# Designing an antibody Fv against a DUF4258 domain-containing protein

The target is a DUF4258 domain-containing protein from Gemmatimonadota: MCRVWVPGKPPGHQAKARSCSNIERSAPAGSWIVERPGRDRRVVHVRVVDERRPGVVVRMRVYELRDGKLIREG

The starting Fv, numbered sequentially along each chain, is: VH: QVQLQQSGAELMKPGASVKISCKATGYPNTEPVTAWVKQRPGHGLEWIGEILPKYGIINYNEKFKGKATFTADTSSNTAYMQLSSLTSEDSAVYYCARGWLITFFFVYWGQGTTLTVSS VL: DIQMTQTTSSLSASLGDRVTISCRASQDLEDPLNWYQQKPDGTVKLLIYYTDILDSGVPSRFSGSGSGTDYSLTISNLEQEDIATYFCQQHVRRTPTFGGGTKLEIK

Backbone model:
Amino acid sequence: MCRVWVPGKPPGHQAKARSCSNIERSAPAGSWIVERPGRDRRVVHVRVVDERRPGVVVRMRVYELRDGKLIREG
Amino acid sequence: QVQLQQSGAELMKPGASVKISCKATGYPNTEPVTAWVKQRPGHGLEWIGEILPKYGIINYNEKFKGKATFTADTSSNTAYMQLSSLTSEDSAVYYCARGWLITFFFVYWGQGTTLTVSS
Amino acid sequence: DIQMTQTTSSLSASLGDRVTISCRASQDLEDPLNWYQQKPDGTVKLLIYYTDILDSGVPSRFSGSGSGTDYSLTISNLEQEDIATYFCQQHVRRTPTFGGGTKLEIK
């Protein structure tokens, strides 16, 4: 399950979680695609969408789920 | 380690305004979100709203629009909540709480600030 | 908005008991539920996040479970330090809301 997250939008206005298949097609420019924790439940994987091009993933990050500490950027 | 230190207890008269501070110490390397929570006896915990300083975004609970005003000083890592036109209904303990941009929960909590409004 | 209901406002138990605290959401939650502990002195701490993940430093006698509308917090060997009020919370659907709290007391 993945969720499109728009930085700065209130929590109640964020998109619902859904299938990760082709989710980039609905991701606005400047958004994040947040993947639900997998085998390591204490981390979250984030695909960062380009600031100008909708659906174009330009960076991948792994954060600690509890406090958002950046673990890795690829 | 992140710690949240709130300003001290306040005793106020009806009609006044008060400003409560919440200073974070420690070095979060994330996009923090500071929320404010009200607790009155018999009413549980109520989310007042939140501020996302990096984006200049403030989200208020509709119930508290016009009552609460949030600001932040990012250079000192301090968030503020002002409560205006105080009444006895504003007497409560107020907490600040910290999450991050993709927040589903509040990881860090301040110690609480007791506000008493009486004539 | 989603209402979070903890029907038991106060619960008495003996040291060593297994205690279960219930929380119900007014709608299915898509995102996991969280639990907070408030000690008698007013100190609030995150206890469990993502329904069943213990926060750092939380004793393993605490556990969380549930899905949909029904969630619970279990303490499997009640100790004196567990005297507190426990709140469930949902966050990212509309306005964040808390349950009314369950005050745990020792008989």

All structures and binding effects here come from computational prediction, not measurement.

## VH V to I at position 33 and I to L at position 102; VL I to L at position 53

VH V33 has no lasting contact, VH I102 in CDR-H3 rests on the target's strand residues W5, W32 and V34, and VL I53 lies against target R41 and R42. Do such small changes of shape matter?

Result: The modelled interface is essentially unchanged, and the starting design stays. Both leucines keep the old partners, and VH I33 still makes no steady contact.

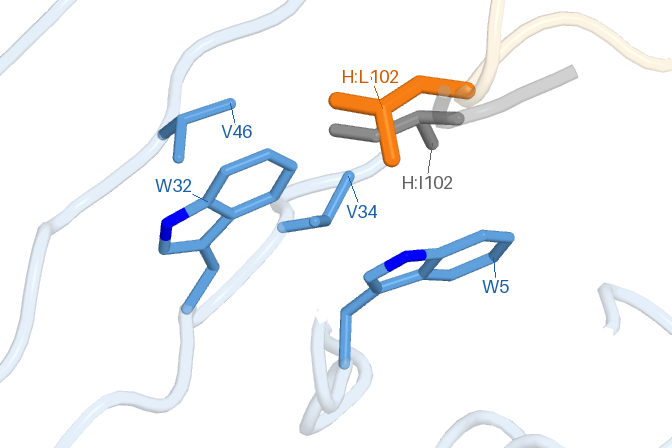
VH I to L at position 102 beside target W5, W32, V34 and V46, with the old side chain gray, the new one orange and the target blue. Dashes in these pictures mark polar contacts in a single prediction; only those that persist from model to model count as bonds in the text.

## VH E to D at position 50, Y to E at position 55 and F to Y at position 105

VH E50 grazes target P11, VH Y55 covers target P7, and VH F105 meets target L65 and R66. What does a more polar surface do?

Result: The mutant is predicted to bind more weakly. VH Y105 keeps its partners, but VH D50 loses touch and VH E55 meets target G8 instead of P7. Losing the ring against proline may contribute.

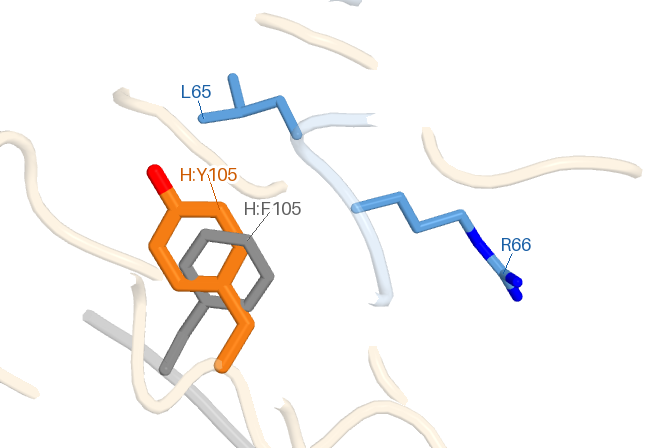
VH F to Y at position 105, with target L65 and R66.

## VH Y to P at position 55 and I to F at position 102; VL I to K at position 53 and L to M at position 54

VH Y55 covers target P7, and VH I102 sits on the strands. In CDR-L2, I53 meets target R41 and R42, while L54 skims R42. How does this combination fare?

Result: The modelled interface deteriorates. VH F102 additionally reaches target V46, but VH P55 leaves P7. VL K53 trades its packing for a hydrogen bond to the target R39 backbone, placing positive charge near arginines, which is probably unfavorable.

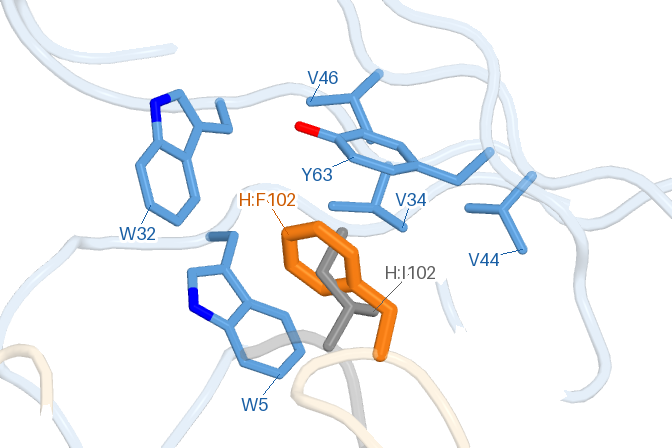
VH I to F at position 102, with target W5, W32, V34, V44, V46 and Y63.

## VH Y to W at position 55 and F to Q at position 105; VL Y to N at position 49

VH Y55 touches target P7, while VH F105 and the framework residue VL Y49 both lie against target L65 and R66. What happens when one ring grows and two become amides?

Result: These mutations are expected to hurt. VH W55 spans target P7 and G8, and VH Q105 hydrogen-bonds to the L65 backbone. Neither amide retains R66, which suggests that flat rings suit this arginine better.

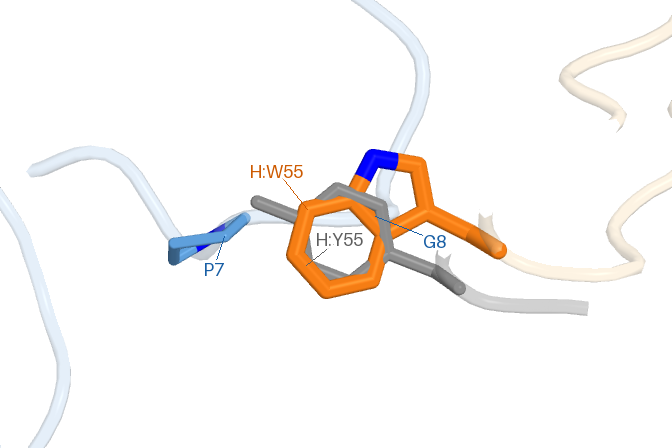
VH Y to W at position 55, with target P7 and G8.

## VH Y to Q at position 108; VL Y to L at position 50 and D to L at position 52

VH Y108 hydrogen-bonds to target R66 and D67, VL Y50 contacts target P37 and L65, and VL D52 forms a salt bridge with target R41. Can these contacts be exchanged?

Result: Weaker binding is predicted. VL L50 meets target R36 and L65, but VH Q108 only brushes R66 and VL L52 has no steady partner. The lost hydrogen bonds and salt bridge are plausible causes.

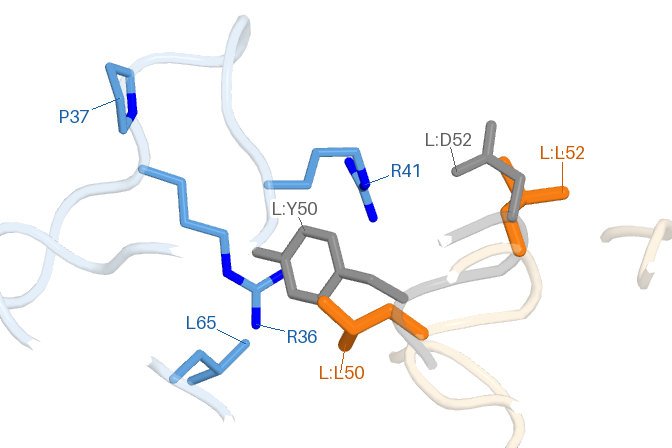
VL Y to L at position 50 and D to L at position 52, with target R36, P37, R41 and L65.

## VH L to P at position 52 and T to I at position 103; VL Y to H at position 50

VH L52 and T103 only graze target G8 and W5, respectively, while VL Y50 rests on target P37 and L65. Does the balance shift?

Result: The modelled interface holds about level, so the starting design remains. VH I103 reaches target L65, and VL H50 hydrogen-bonds to target R36 and R41. Losses elsewhere, including the bond from VH Y108 to target D67, may offset these gains.

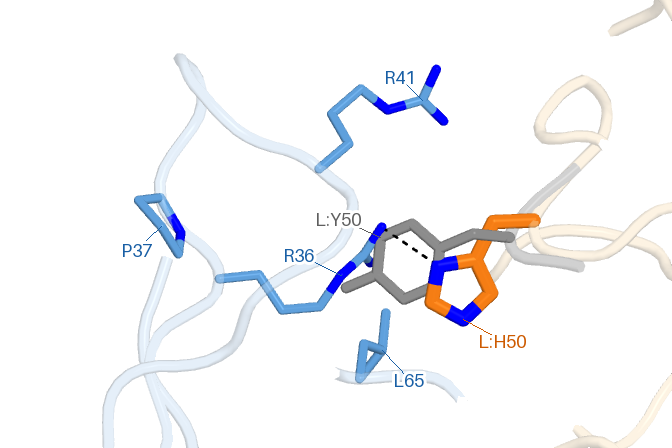
VL Y to H at position 50, with target R36, P37, R41 and L65.

## VH F to Y at position 104; VL E to T at position 30 and Y to F at position 50

VH F104 leans on target W5, VL E30 skims target K16, and VL Y50 meets target P37 and L65. What follows when one ring gains a hydroxyl and another loses one?

Result: Little change in binding is expected, and nothing is carried forward. VH Y104 adds target P11 and a hydrogen bond to R3, VL F50 exchanges target P37 for R36, and VL T30 loses contact.

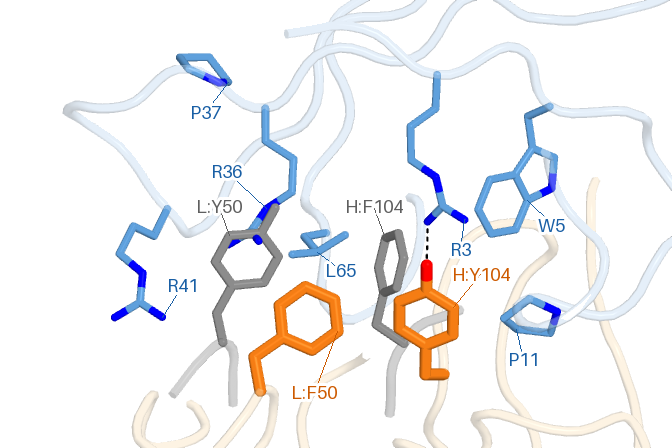
VH F to Y at position 104 and VL Y to F at position 50, with target R3, W5, P11, R36, P37, R41 and L65.

## VH L to M at position 52, L to E at position 101 and F to Y at position 104

VH L52 grazes target G8. VH L101 touches target P7 and W32 and bonds through its backbone to W5, which VH F104 also contacts. Is there room for a charge here?

Result: The mutant is predicted to bind more tightly and becomes the best design so far. VH M52 settles against target G8, VH E101 keeps W32, and VH Y104 lies on P10 and P11. Better coverage of this proline-rich stretch may help, though no mutation is isolated.

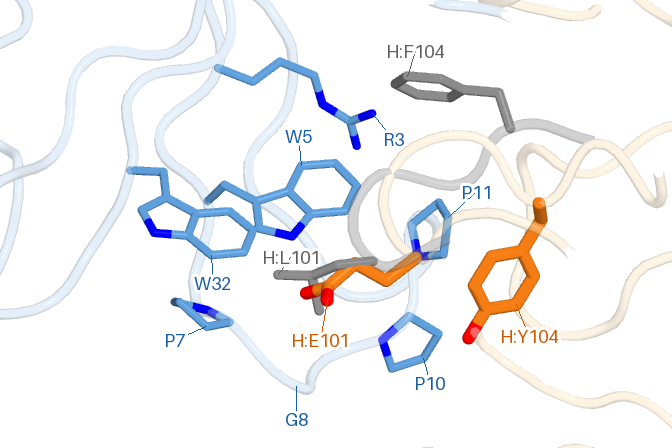
VH L to E at position 101 and F to Y at position 104, with target R3, W5, P7, G8, P10, P11 and W32.

## VH I to L at position 102 and V to D at position 107; VL R to K at position 94

In the best design so far, VH I102 sits on the strands, VH V107 touches target R66, and VL R94 in CDR-L3 meets target H13. What comes of putting an acid beside R66?

Result: The modelled interface deteriorates. Yet VH L102 keeps its partners, VH D107 forms a salt bridge with target R66, and VL K94 makes a backbone hydrogen bond with target G12. The contacts do not explain the decline.

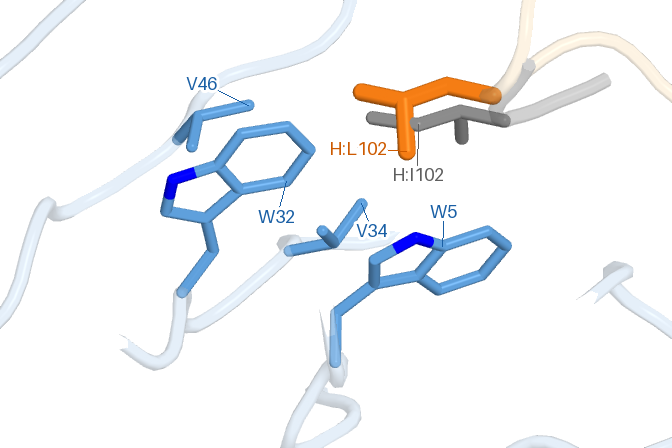
VH I to L at position 102, with target W5, W32, V34 and V46.

## VH Y to F at position 27, I to H at position 57 and I to T at position 102; VL L to F at position 54

VH Y27 touches target K69, VH I57 meets target G8, and VH I102 covers target W5, W32 and V34. VL L54 has no steady partner. Can the strands take a smaller, polar neighbor?

Result: Much weaker binding is predicted, and the pose shifts. VH T102 loses target V34, VH F27 loses K69, and VH H57 only skims G8 and P10. Threonine may cover the hydrophobic patch too poorly, although the other mutations could share responsibility.

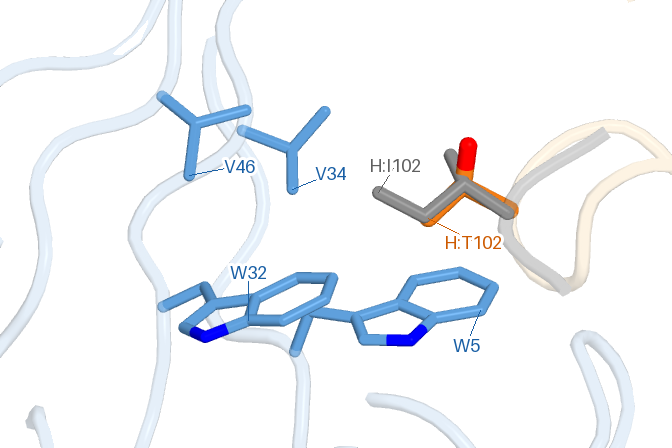
VH I to T at position 102, with target W5, W32, V34 and V46.

## VH M to Q at position 52; VL D to W at position 55 and H to L at position 91

VH M52 rests on target G8, VL D55 forms a salt bridge with target R66, and VL H91 brushes target P11. Can a large ring stand in for a charge pair?

Result: The modelled interface deteriorates sharply. VL W55 meets target L65 and R66, but the salt bridge is gone, and VH F105 and V107 lose R66 too. Disruption around that arginine is a likely factor, and VH Q52 and VL L91 make little or no contact.

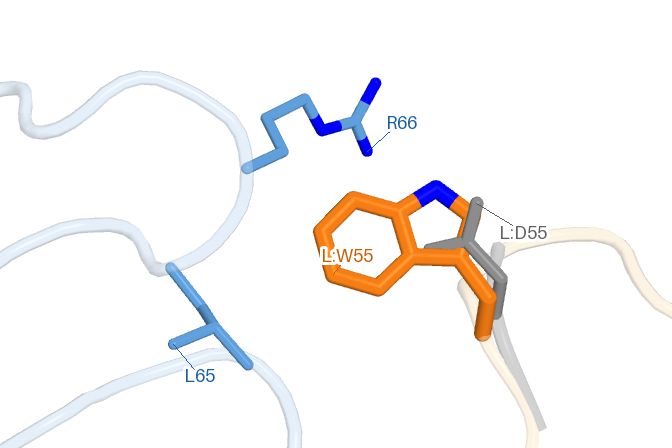
VL D to W at position 55, with target L65 and R66 and the old binder laid onto the new pose.

## VH Y to W at position 27 and M to N at position 52; VL E to Y at position 30

VH Y27 and M52 touch target K69 and G8, respectively, and VL E30 in CDR-L1 now forms a salt bridge with target K16. How do these peripheral positions respond?

Result: The mutations are expected to hurt. Neither new VH residue holds a contact, and VL Y30 exchanges the salt bridge for a bond from its backbone to target R36. Any of these losses could matter.

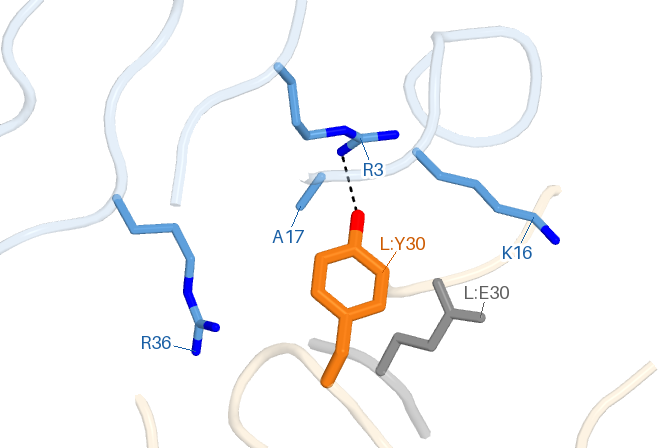
VL E to Y at position 30, with target R3, K16, A17 and R36.

## VH I to F at position 102; VL Y to S at position 50, I to V at position 53 and H to Y at position 91

VH I102 sits on the strands. VL Y50 meets target P37 and L65, VL I53 touches target R41, and VL H91 grazes target P11. What does redistributing bulk achieve?

Result: This mutant is predicted to bind more weakly. VH F102 again reaches target V46, and VL S50 hydrogen-bonds to target R36 and R41 but gives up P37 and L65. The extra contacts may not compensate for the missing ring.

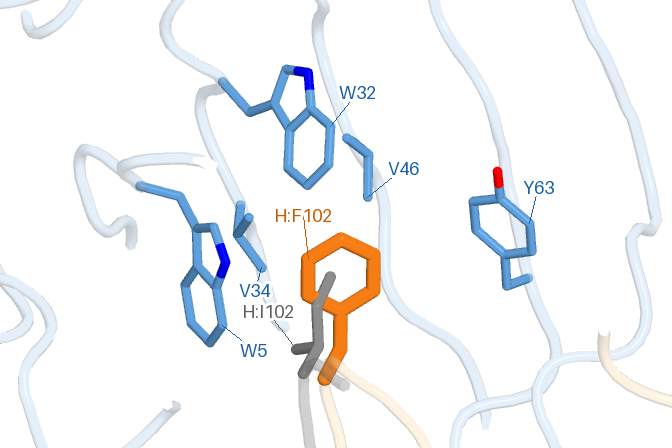
VH I to F at position 102, with target W5, W32, V34, V46 and Y63.

## VH I to T at position 57 and T to S at position 103; VL I to L at position 53 and R to K at position 94

VH I57 lies against target G8, and VH T103 skims target L65 and R66. VL I53 and R94 touch target R41 and H13, respectively. Do modest substitutions add up?

Result: The modelled interface improves, giving a new best design so far. VH T57 and S103 hydrogen-bond to the backbones of target G8 and L65, and VL K94 bonds backbone to backbone with G12. VL L53 spans target R41 and R42. Small hydroxyl side chains plausibly suit exposed loop backbone, but the credit is shared.

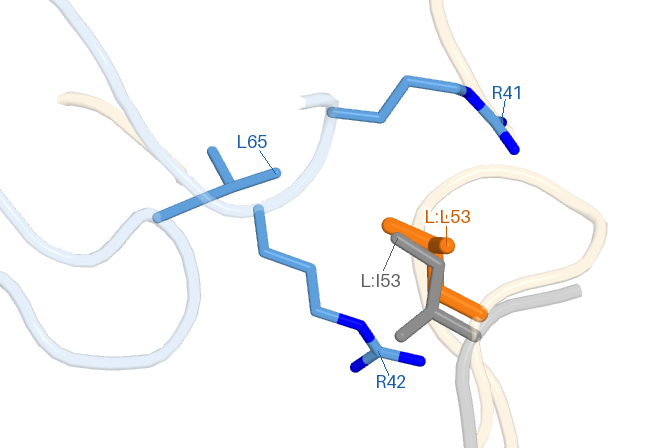
VL I to L at position 53, with target R41, R42 and L65.

## VH P to Y at position 32, G to M at position 99 and V to D at position 107

VH P32 in CDR-H1 and G99 in CDR-H3 have no steady partners, while VH V107 touches target R66. What happens when idle positions get larger side chains?

Result: Tighter binding is predicted, and all three mutations are carried forward. VH Y32 hydrogen-bonds to the target D67 backbone, VH M99 reaches P11, and VH D107 pairs with R66, though VH S103 loses L65. The same aspartate appeared in a weaker mutant, so its salt bridge alone does not ensure a gain.

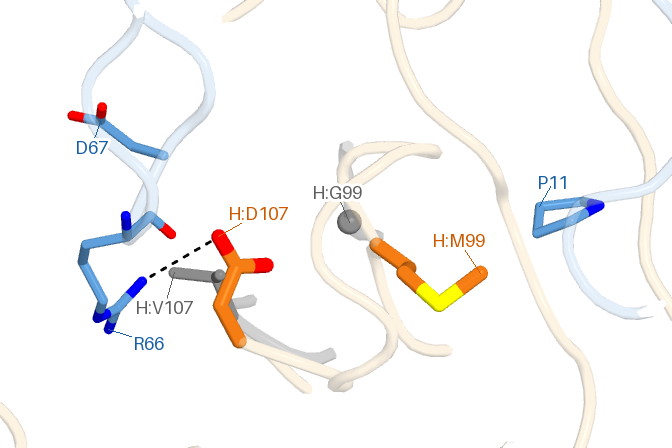
VH V to D at position 107 and G to M at position 99, with target P11, R66 and D67.

## VH E to L at position 101 and Y to I at position 104; VL E to Y at position 30

VH E101 now hydrogen-bonds to target W5 and touches W32. VH Y104 contacts target R3, W5 and P11, bonding to the P11 backbone, and VL E30 pairs with target K16. Will less polar residues serve?

Result: These mutations are expected to hurt badly. VH L101 keeps only target W32, VH I104 keeps only P11, and VL Y30 has no steady partner. Losing hydrogen bonds, W5 packing and a salt bridge together probably accounts for the fall.

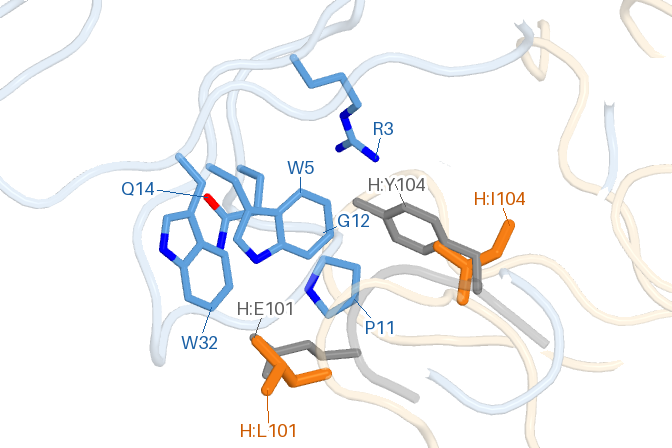
VH E to L at position 101 and Y to I at position 104, with target R3, W5, P11, G12, Q14 and W32.

## VH V to I at position 33; VL D to G at position 31 and V to Y at position 92

VH V33 and VL V92 graze target P11 and G12, respectively, and VL D31 forms a salt bridge with target R3. How much depends on that pair?

Result: Predicted binding stays about the same, and the mutant is not kept. The salt bridge disappears, but VL Y92 lies against target R3 and bonds to the A17 backbone, while VH I33 meets P11. These contacts may compensate.

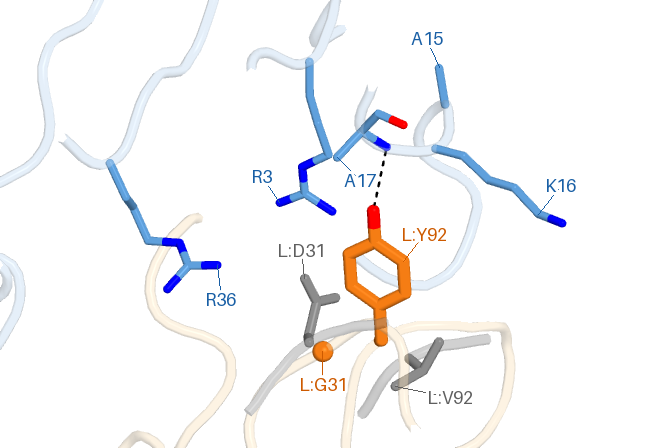
VL V to Y at position 92 and D to G at position 31, with target R3, A15, K16, A17 and R36.

## The overall best design and what the predictions favor

The best design is the mutant that introduced VH Y32, M99 and D107. It also inherits VH M52, T57, E101, S103 and Y104 and VL L53 and K94. Its interface is confidently modelled, and it is predicted to bind much more tightly than the start.

Its sequence is: VH: QVQLQQSGAELMKPGASVKISCKATGYPNTEYVTAWVKQRPGHGLEWIGEIMPKYGTINYNEKFKGKATFTADTSSNTAYMQLSSLTSEDSAVYYCARMWEISYFFDYWGQGTTLTVSS VL: DIQMTQTTSSLSASLGDRVTISCRASQDLEDPLNWYQQKPDGTVKLLIYYTDLLDSGVPSRFSGSGSGTDYSLTISNLEQEDIATYFCQQHVRKTPTFGGGTKLEIK

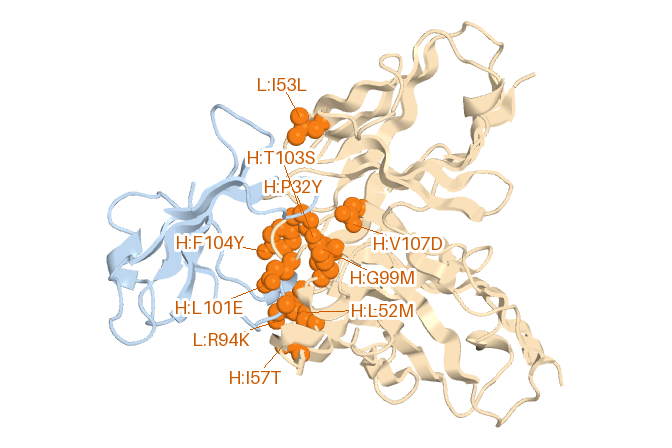
The whole final complex, with the target pale blue, the binder pale orange and side chains that differ from the start as orange spheres.

Because mutations always came in groups, preferences at single positions are inferences. The predictions favor a largely hydrophobic CDR-H3 on the target's strands. VH I102 covers target W5, W32 and V34, and no replacement there appears in an improved mutant. VH W100, never varied, meets target V44, Y63 and the adjoining loop. VH E101 and Y104 combine packing with hydrogen bonds.

Along the target's P7 to P11 stretch, the models favor a ring at VH 55, methionines at VH 52 and 99, and a small hydrogen-bonding residue at VH 57. Around target L65 and R66, they favor aromatic side chains at VH 105 and VL 49 and 50.

Acids suit the target's basic residues: VL D55 and VH D107 pair with R66, VL D52 with R41, and VL E30 with K16. The bridge from VL D31 to target R3 appears replaceable.

The predictions argue against stripping the rings or acids around target R66, making VH 102 small and polar, or removing the hydrogen bonds of VH 101 and 104 together. An added contact does not by itself signal tighter predicted binding, since what the mutant gives up matters too.